# Side-chain swaps in an antibody Fv against a PqqD family protein

The target was a PqqD family protein of the HPr-rel-A system from Alphaproteobacteria, possibly a single domain of it. All structures and outcomes here came from computational prediction, not measurement.

Target sequence: MSAGPNNDDWVWVANPDHYILHEIGDSTFAFSRVSGTTHMLNLVSRAMLDYLAEHPKTLTQIIAGFAAYLEVPPEECPSGVVRRLFGELDEVGLVERVEP

Starting Fv: VH: DVQLQESGPSLVKPSQTLSLTCSVTGDSISRGRWSWIRKFPGNRLEYMGYVYGNGYTGYNPSLKSRISITRDTSKNQYYLDLNSVTTEDTATYYCANGSLDYWGQGTLVTVSA VL: DIVLTQSPATLSVTPGNSVSLSCRASQSIYDLLHWYQQKSHESPRLLIKFADERVSGIPSRFSGSGSGTDFTLSINSVETEDFGMYFCQQSPKRLSTFGGGTKLEIK

Predicted starting complex, target first:
């Protein structure tokens, strides 16, 4: 799906039952039970995953709230950065769409 | 450890609304998914639906517009309302966390005139 | 929607013998299949999570196997306390679903 109104209005969630996290030092390794692959997450990507695990959100809501969740100024989380972080989690199967 | 406990009436008349409360201790319902399940006489389990701490819900299609699951995070409680009940809604009702590894004791609700 | 089909519906066994219970999913659910025991007048108890991971405190005579669509719960040397209902359940792809159950009863 292209980035359009329907894409930004879709609801997403991270389901902790669908992945396993292992912390080694300051890195987190995430194994997806759905994709069967392991991915290394830095602190910001791990925070995005945890943010989506709290409850379902639209991409619009993620863009609006992620900086506050990280406790950083909004200029450190421009929408392009937030979209890229989200997209990486989606690509590796760590987040999933909640159907209407 | 998480503990869940169902409360509400044990007898409901047909056409009325069945209303139950789940009280949760040991974890906050503001995060994650919280579930209602029922067990019919004959030992069939049915997943009824869930609510997230922010109010998002998902319902079993067989219950469509009859079911409502809500929550009050300040009381750490969530609720089941099942409208227009019939005798076929007689069951033991359970609340459980999202992964279904913690369950309440269950409460039998009988729908009878 | 994911349908879980359990067989047999009833399994009669003499204590000391071993049994296997089957659960089949209508489409692949990877390893997102869990097994529950429910004895009379009790809430369901999680035995095995993610197809083969025994929950802490569950006796080693219980084991699970399978992935994809075909899953098995094995009970080696059944004890009298094991009689009751056994359910499989899938983690929600959308909504969680349960199998119809297998009743394990004394022969």
């Amino acid at each position: 799906m292209s980035a359009g109104p329907n894409n930004d209005d879709w609801v997403w969630v991270a389901n902790p039952d669908h992945y396993i996290l292992h912390e080694i030092g300051d890195s987190t390794f995430a194994f997806s039970r759905v994709s069967g692959t392991t991915h290394m997450l830095n602190l910001v990507s791990r925070a995005m995953l945890d943010y989506l695990a709290e409850h379902p959100k639209t991409l619009t809501q993620i863009i609006a709230g992620f900086a506050a969740y990280l406790e950083v100024p909004p200029e450190e989380c421009p929408s392009g950065v937030v979209r890229r972080l989200f997209g990486e989690l989606d690509e590796v199967g760590l987040v999933e769409r909640v159907e209407p | 450890d998480v503990q869940l406990q169902e409360s509400g009436p044990s007898l409901v008349k047909p056409s009325q609304t069945l209303s139950l409360t789940c009280s949760v201790t040991g974890d906050s319902i503001s995060r994650g998914r919280w579930s209602w399940i029922r067990k019919f006489p004959g030992n069939r389990l049915e997943y009824m639906g869930y609510v997230y701490g922010n109010g998002y819900t998902g319902y079993n299609p067989s219950l469509k517009s009859r079911i409502s699951i809500t929550r009050d995070t300040s009381k750490n409680q969530y609720y089941l309302d099942l409208n227009s009940v019939t005798t076929e809604d007689t069951a033991t009702y359970y609340c459980a966390n999202g992964s279904l590894d913690y369950w309440g004791q269950g409460t039998l609700v009988t729908v009878s005139a | 929607d994911i349908v879980l089909t359990q067989s047999p519906a009833t399994l009669s066994v003499t204590p000391g013998n071993s049994v296997s219970l089957s659960c089949r999913a209508s489409q692949s659910i990877y390893d997102l299949l869990h097994w529950y025991q429910q004895k009379s007048h009790e809430s369901p108890r999680l035995l095995i999570k993610f197809a083969d991971e025994r929950v802490s405190g569950i006796p080693s005579r219980f084991s699970g196997s399978g992935s994809g669509t075909d899953f098995t719960l094995s009970i080696n040397s059944v004890e009298t306390e094991d009689f009751g209902m056994y359910f499989c359940q899938q983690s929600p792809k959308r909504l969680s679903t349960f199998g119809g159950g297998t009743k394990l009863e004394i022969k």

Heavy- and light-chain residues carry the prefixes H: and L:, and unprefixed residues belong to the target. Numbering runs sequentially along each chain.

In the starting model, H:Arg31 lay against Glu54, and H:Gly32 made a backbone hydrogen bond with it. In CDR-H2, H:Tyr52, H:Asn54 and H:Tyr56 covered the loop residues Val11, Val13, His55 and Pro56. On the light-chain side, L:Asp31 and L:Glu53 formed salt bridges with Arg33, while L:Tyr30, L:Leu32 and L:Phe50 rested on a patch made of Asp17, His18, Arg33 and Val34. L:Arg94 touched Glu99.

Each candidate made one swap in the reference, the best design up to that point, and was compared with it.

## L:Phe50→Asp

The L:Phe50→Asp candidate was predicted to bind far more weakly than the starting design. The CDR-L2 phenylalanine had lain against Asp17 and Arg33, and with aspartate the Fv could not be placed reliably. Although an acid might pair with Arg33, it probably cost a broad packing surface and brought negative charge close to Asp17.

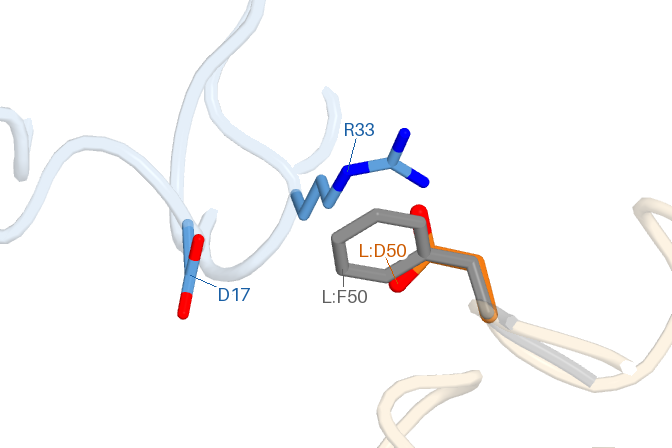
L:Phe50→Asp laid onto the earlier pose, with the old side chain gray, the new one orange and target residues Asp17 and Arg33 blue. The close-ups each come from a single predicted structure, whose polar contacts are dashed; the description keeps to bonds found in a majority of the models.

## H:Tyr56→Ala

H:Tyr56→Ala made the Fv a much weaker binder in the prediction. The tyrosine had covered Val11 and Pro56, whereas the alanine candidate had no trustworthy pose. A methyl group presumably could not replace a ring spanning these nonpolar residues.

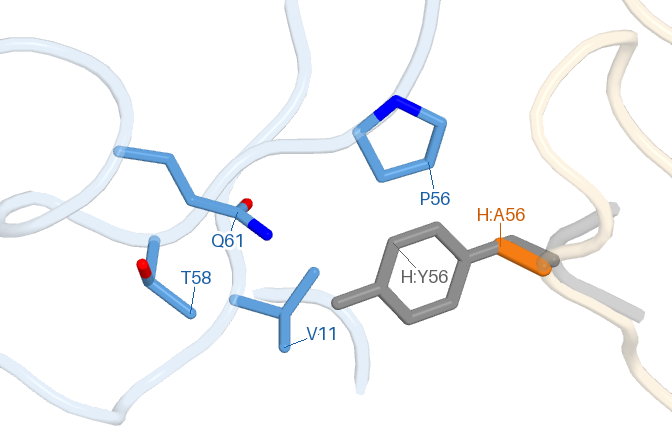
H:Tyr56→Ala with Val11, Pro56, Thr58 and Gln61.

## H:Tyr50→Ile

H:Tyr50→Ile was computed to be highly unfavorable. This CDR-H2 tyrosine had only grazed Val98, yet isoleucine left the binding position uncertain. So light a contact did not explain the result, and the ring may have supported neighboring binder residues.

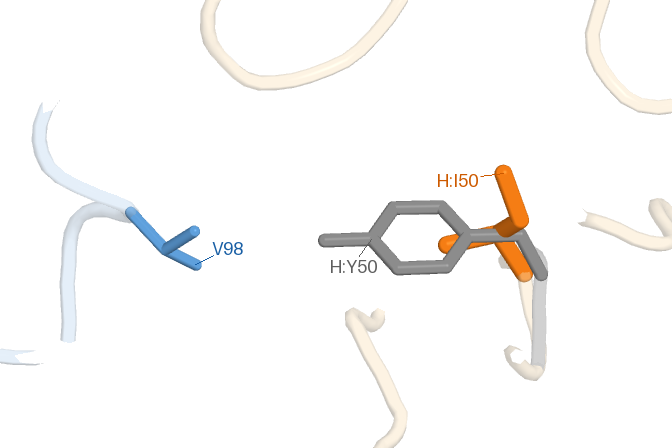
H:Tyr50→Ile with Val98.

## H:Gly32→Asp

Against the reference, H:Gly32→Asp was predicted to bind more tightly. The CDR-H1 backbone hydrogen bond to Glu54 persisted, and the contact changes lay elsewhere. L:Arg94 left Glu99, settled against Val13 and Val98 and formed a salt bridge with Glu96, while L:Leu32 lost His18.

Replacing a flexible glycine may have steadied the loop, though the link to the light chain was unclear. This candidate became the reference.

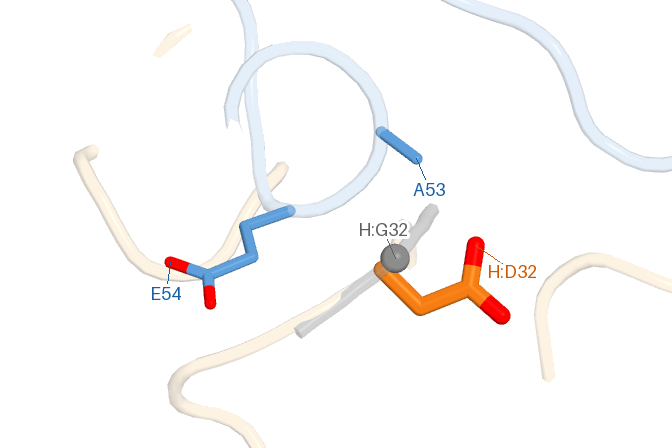
H:Gly32→Asp with Ala53 and Glu54.

## H:Tyr52→Trp

H:Tyr52→Trp lowered the expected affinity. Tryptophan touched Val13, His55 and Pro56, just as tyrosine had. Elsewhere, L:Leu32 regained His18, but L:Arg94 lost Val13 and its Glu96 salt bridge, and L:Pro92 lost a backbone hydrogen bond to His18. The larger ring may have altered how the Fv was seated.

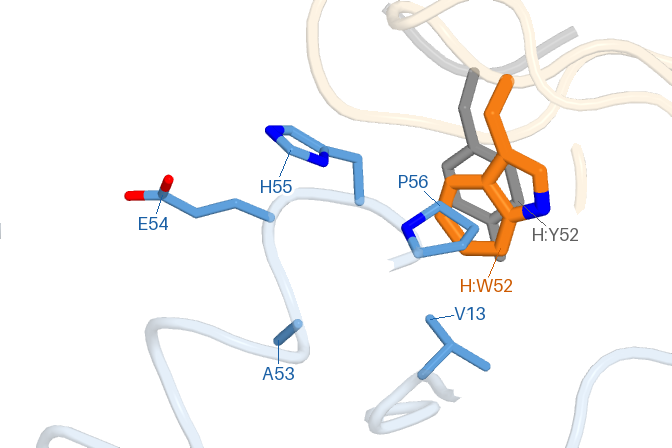
H:Tyr52→Trp with Val13, Ala53, Glu54, His55 and Pro56.

## L:Pro92→Tyr

The modelled effect of L:Pro92→Tyr was favorable. This CDR-L3 position kept its backbone hydrogen bond to His18 and added packing against His18 and Val34. L:Leu32 gained Asp17, while L:Arg94 lost Val98.

The swap both introduced a ring and removed proline's backbone constraint, so this comparison alone could not say which mattered. The candidate, which also carried H:Asp32, became the reference.

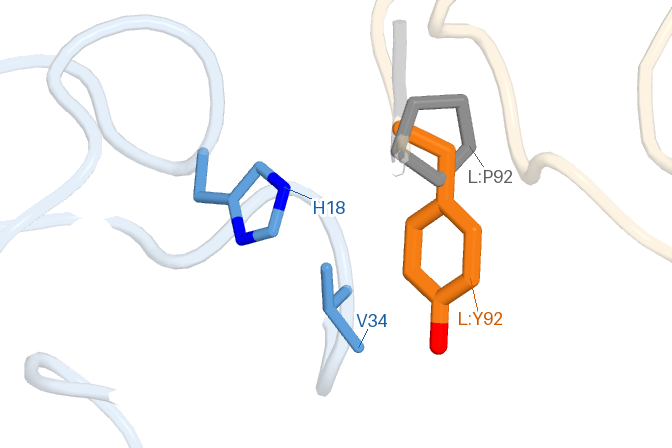
L:Pro92→Tyr with His18 and Val34.

## H:Arg33→Leu

The H:Arg33→Leu candidate was predicted to bind far less tightly than the reference. The CDR-H1 arginine had only brushed Asn15, and leucine made no consistent target contact. The pose shifted, separating H:Arg31 from Glu54, L:Tyr92 from His18 and L:Arg94 from Val13. Arginine's length or charge may have helped orient the Fv, since its direct contact explained little.

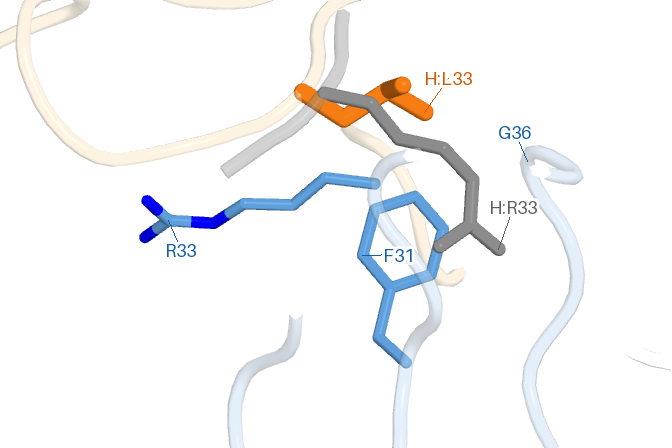
H:Arg33→Leu with the target's Phe31, Arg33 and Gly36, the old binder laid onto the new pose.

## H:Tyr52→Leu

H:Tyr52→Leu sharply reduced predicted binding. In this reference the tyrosine rested on His55 and Pro56, but leucine reached only His55. H:Arg31 and H:Asp32 both lost Glu54, and H:Asn54 lost its hydrogen bond to the Pro56 backbone.

New packing by L:Asp31 on Arg33 and L:Leu32 on His18 did not compensate. The flat ring seemed to help hold its neighbors against the target.

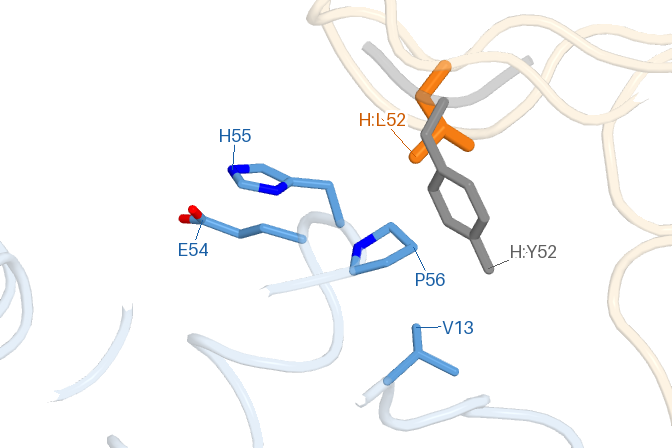
H:Tyr52→Leu with Val13, Glu54, His55 and Pro56.

## H:Tyr52→Val

H:Tyr52→Val was unfavorable in the model. Valine also kept His55 and lost Pro56. Both CDR-H1 contacts with Glu54 disappeared, as did the packing of H:Asn54 on His55.

However, H:Tyr56 reached His55, L:Leu32 reached His18, and L:Ser91 gained a backbone hydrogen bond to Asn15. This rearrangement may explain why valine cost less than leucine.

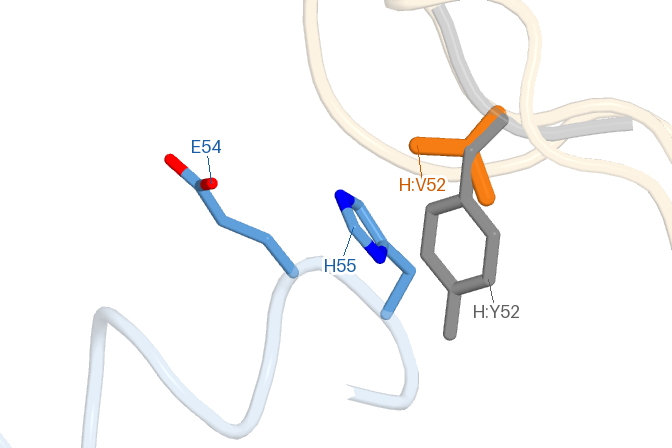
H:Tyr52→Val with Glu54 and His55, the old binder laid onto the new pose.

## H:Asp32→Glu

The H:Asp32→Glu candidate and the reference were predicted to bind about equally. The backbone hydrogen bond with Glu54 faded to a marginal contact, suggesting that neither this bond nor the acid's exact length was decisive. The reference kept aspartate.

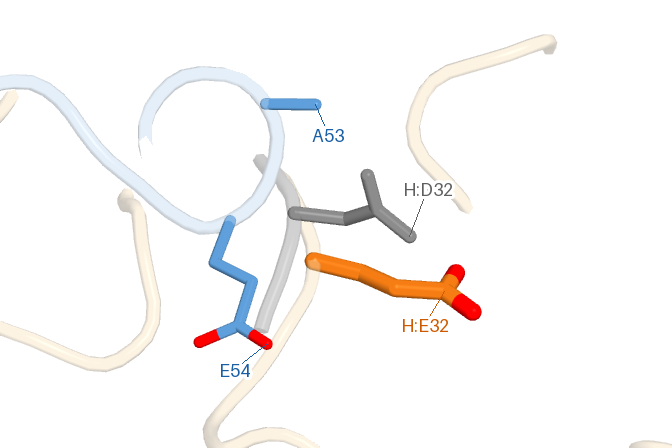
H:Asp32→Glu with Ala53 and Glu54.

## L:Leu32→Asn

L:Leu32→Asn left the Fv with much lower computed affinity. The CDR-L1 leucine had sat against Asp17, whereas asparagine found no lasting contact and the Fv adopted a different pose. Because the two are similar in size, leucine's nonpolar surface was probably what mattered.

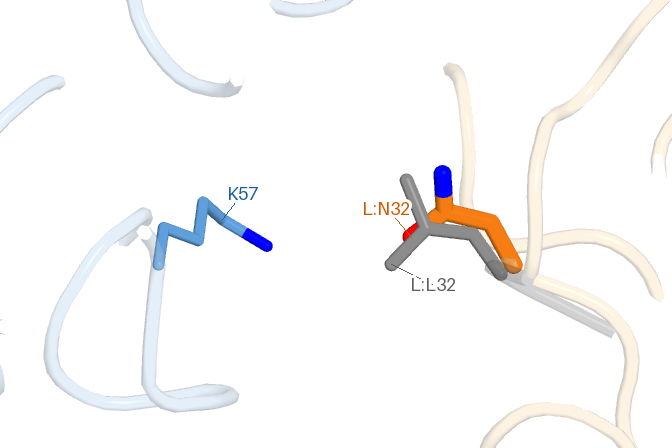
L:Leu32→Asn with Lys57, the old binder laid onto the new pose.

## H:Tyr52→Trp, with L:Tyr92 present

In this background, H:Tyr52→Trp was predicted to be unfavorable. Tryptophan retained His55 and Pro56 and added Val13 and Glu54, while L:Leu32 gained His18 and L:Arg94 gained Val98. The wider contact did not explain the decline. With both larger and smaller replacements faring worse, the site appeared to suit tyrosine's shape or hydroxyl group.

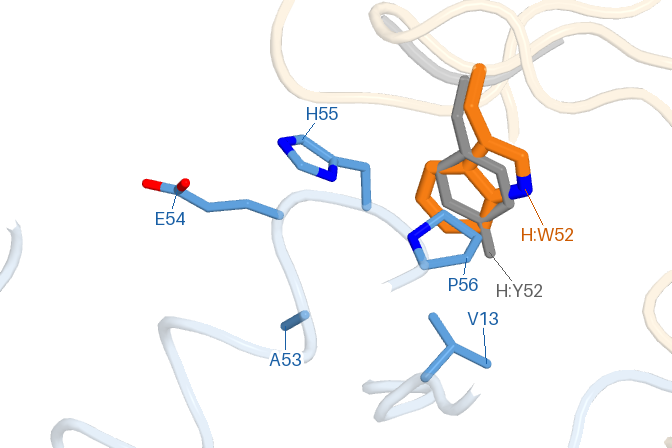
H:Tyr52→Trp in the L:Tyr92 background, with Val13, Ala53, Glu54, His55 and Pro56.

## H:Asn54→Leu

Compared with the reference, H:Asn54→Leu was expected to bind far more weakly. Asparagine had lain against His55 and hydrogen-bonded to both it and the Pro56 backbone. Leucine preserved only the packing. Lacking an amide, it likely left those polar partners unsatisfied.

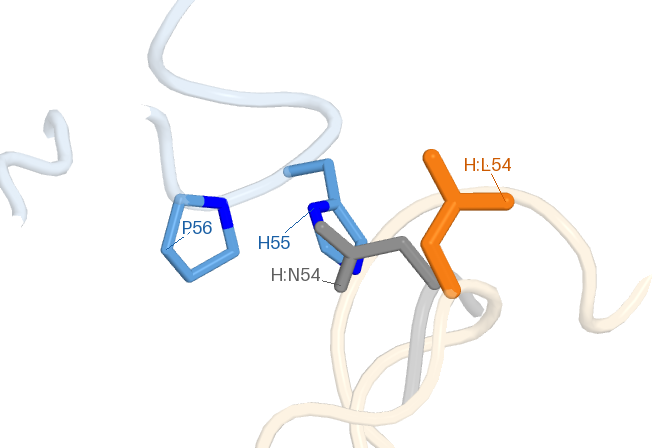
H:Asn54→Leu with His55 and Pro56.

## L:Tyr92→Ala

L:Tyr92→Ala left predicted affinity about where it was. Alanine gave up the packing on His18 and Val34 but kept the backbone hydrogen bond to His18. L:Leu32 moved against His18, L:Ser91 gained a backbone hydrogen bond to it, and L:Arg94 regained Val98.

The ring thus seemed dispensable, and the earlier gain here may have come from removing proline. Tyrosine stayed in the reference.

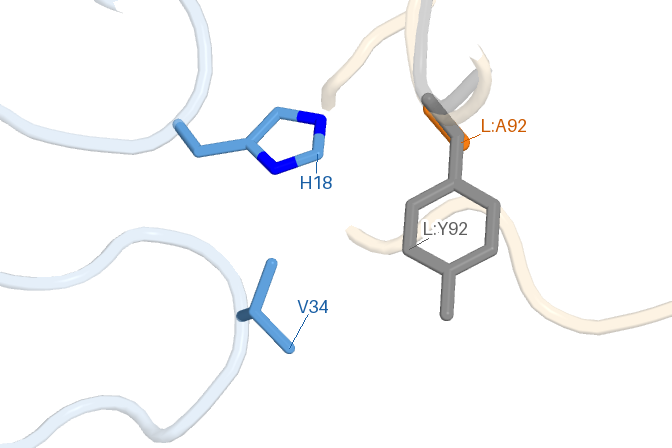
L:Tyr92→Ala with His18 and Val34.

## L:Tyr30→His

L:Tyr30→His had essentially no computed effect. Histidine rested on Val34 as tyrosine had, so a smaller ring apparently sufficed at this CDR-L1 position. L:Leu32 gained His18 as L:Tyr92 lost its packing there, and L:Arg94 picked up Val98. The swap was not carried forward.

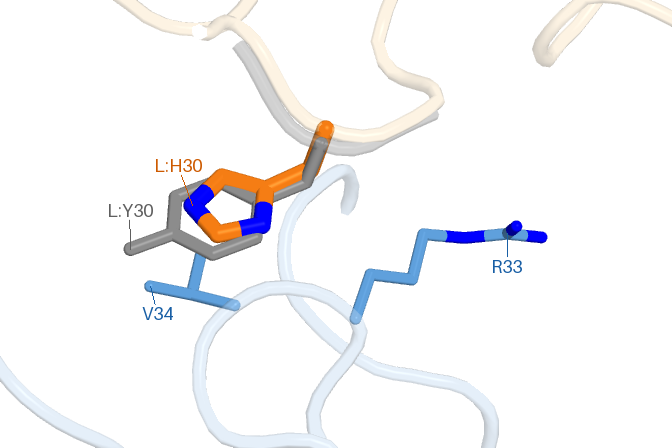
L:Tyr30→His with Arg33 and Val34.

## L:Leu32→Ser

The L:Leu32→Ser candidate was predicted to bind much more weakly than the reference. Serine lost leucine's contact with Asp17 and made no stable replacement. L:Ser91 also lost its hydrogen bond to Asp17, and L:Tyr92 its packing on His18. As with asparagine, a polar residue seemed unable to fill the space that leucine occupied.

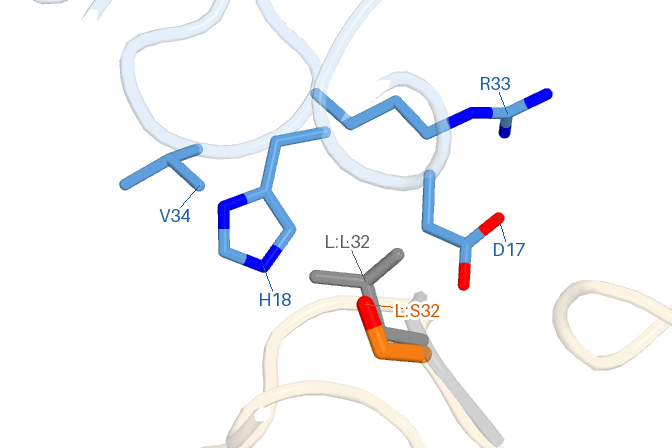
L:Leu32→Ser with Asp17, His18, Arg33 and Val34.

## L:Asp31→Glu

L:Asp31→Glu left the Fv about equally potent in the prediction. Glutamate preserved the CDR-L1 salt bridge with Arg33 and added packing against it, while L:Arg94 gained Val98. Either acid apparently supplied the charge pairing, and the reference kept aspartate.

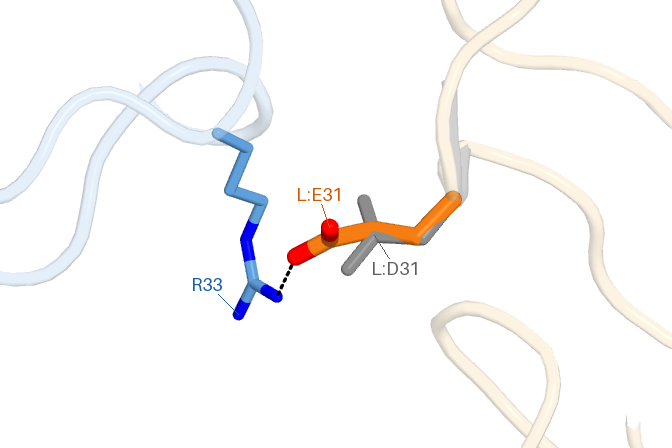
L:Asp31→Glu with Arg33.

## The resulting design

The best design combined H:Gly32→Asp and L:Pro92→Tyr. It was predicted to bind far better than the starting Fv, with a confidently modelled interface.

Final Fv: VH: DVQLQESGPSLVKPSQTLSLTCSVTGDSISRDRWSWIRKFPGNRLEYMGYVYGNGYTGYNPSLKSRISITRDTSKNQYYLDLNSVTTEDTATYYCANGSLDYWGQGTLVTVSA VL: DIVLTQSPATLSVTPGNSVSLSCRASQSIYDLLHWYQQKSHESPRLLIKFADERVSGIPSRFSGSGSGTDFTLSINSVETEDFGMYFCQQSYKRLSTFGGGTKLEIK

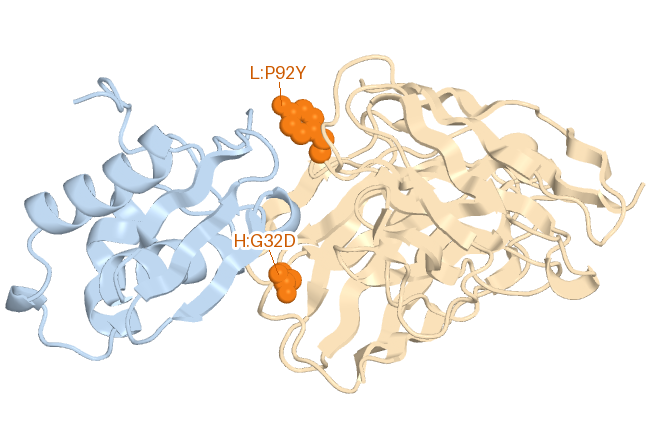
The whole final complex, with the target pale blue, the binder pale orange and the side chains that differ from the start as orange spheres.

## What the predictions favor against this target

On the heavy-chain side, the predictions favor a close fit to the loop surface of Val11, His55 and Pro56. H:Tyr56 provides a ring, H:Asn54 a hydrogen-bonding amide, and H:Tyr52 a shape that tryptophan, leucine and valine did not match. H:Tyr50 and H:Arg33 are worth keeping despite their faint contacts. At H:32, either acid appears preferable to glycine.

On the light-chain side, they favor nonpolar packing by L:Leu32 and L:Phe50 against the helical Asp17, with acids at L:31 and L:53 paired to the target's Arg33. L:Arg94 reaches Val13 and Glu96, although neither it nor L:Glu53 was swapped. There is latitude for tyrosine or histidine at L:30, aspartate or glutamate at L:31, and tyrosine or alanine in place of proline at L:92.

The predictions argue against shrinking the CDR-H2 tyrosines, enlarging H:Tyr52, removing the H:Asn54 amide, or putting a small polar residue at L:32 or aspartate at L:50.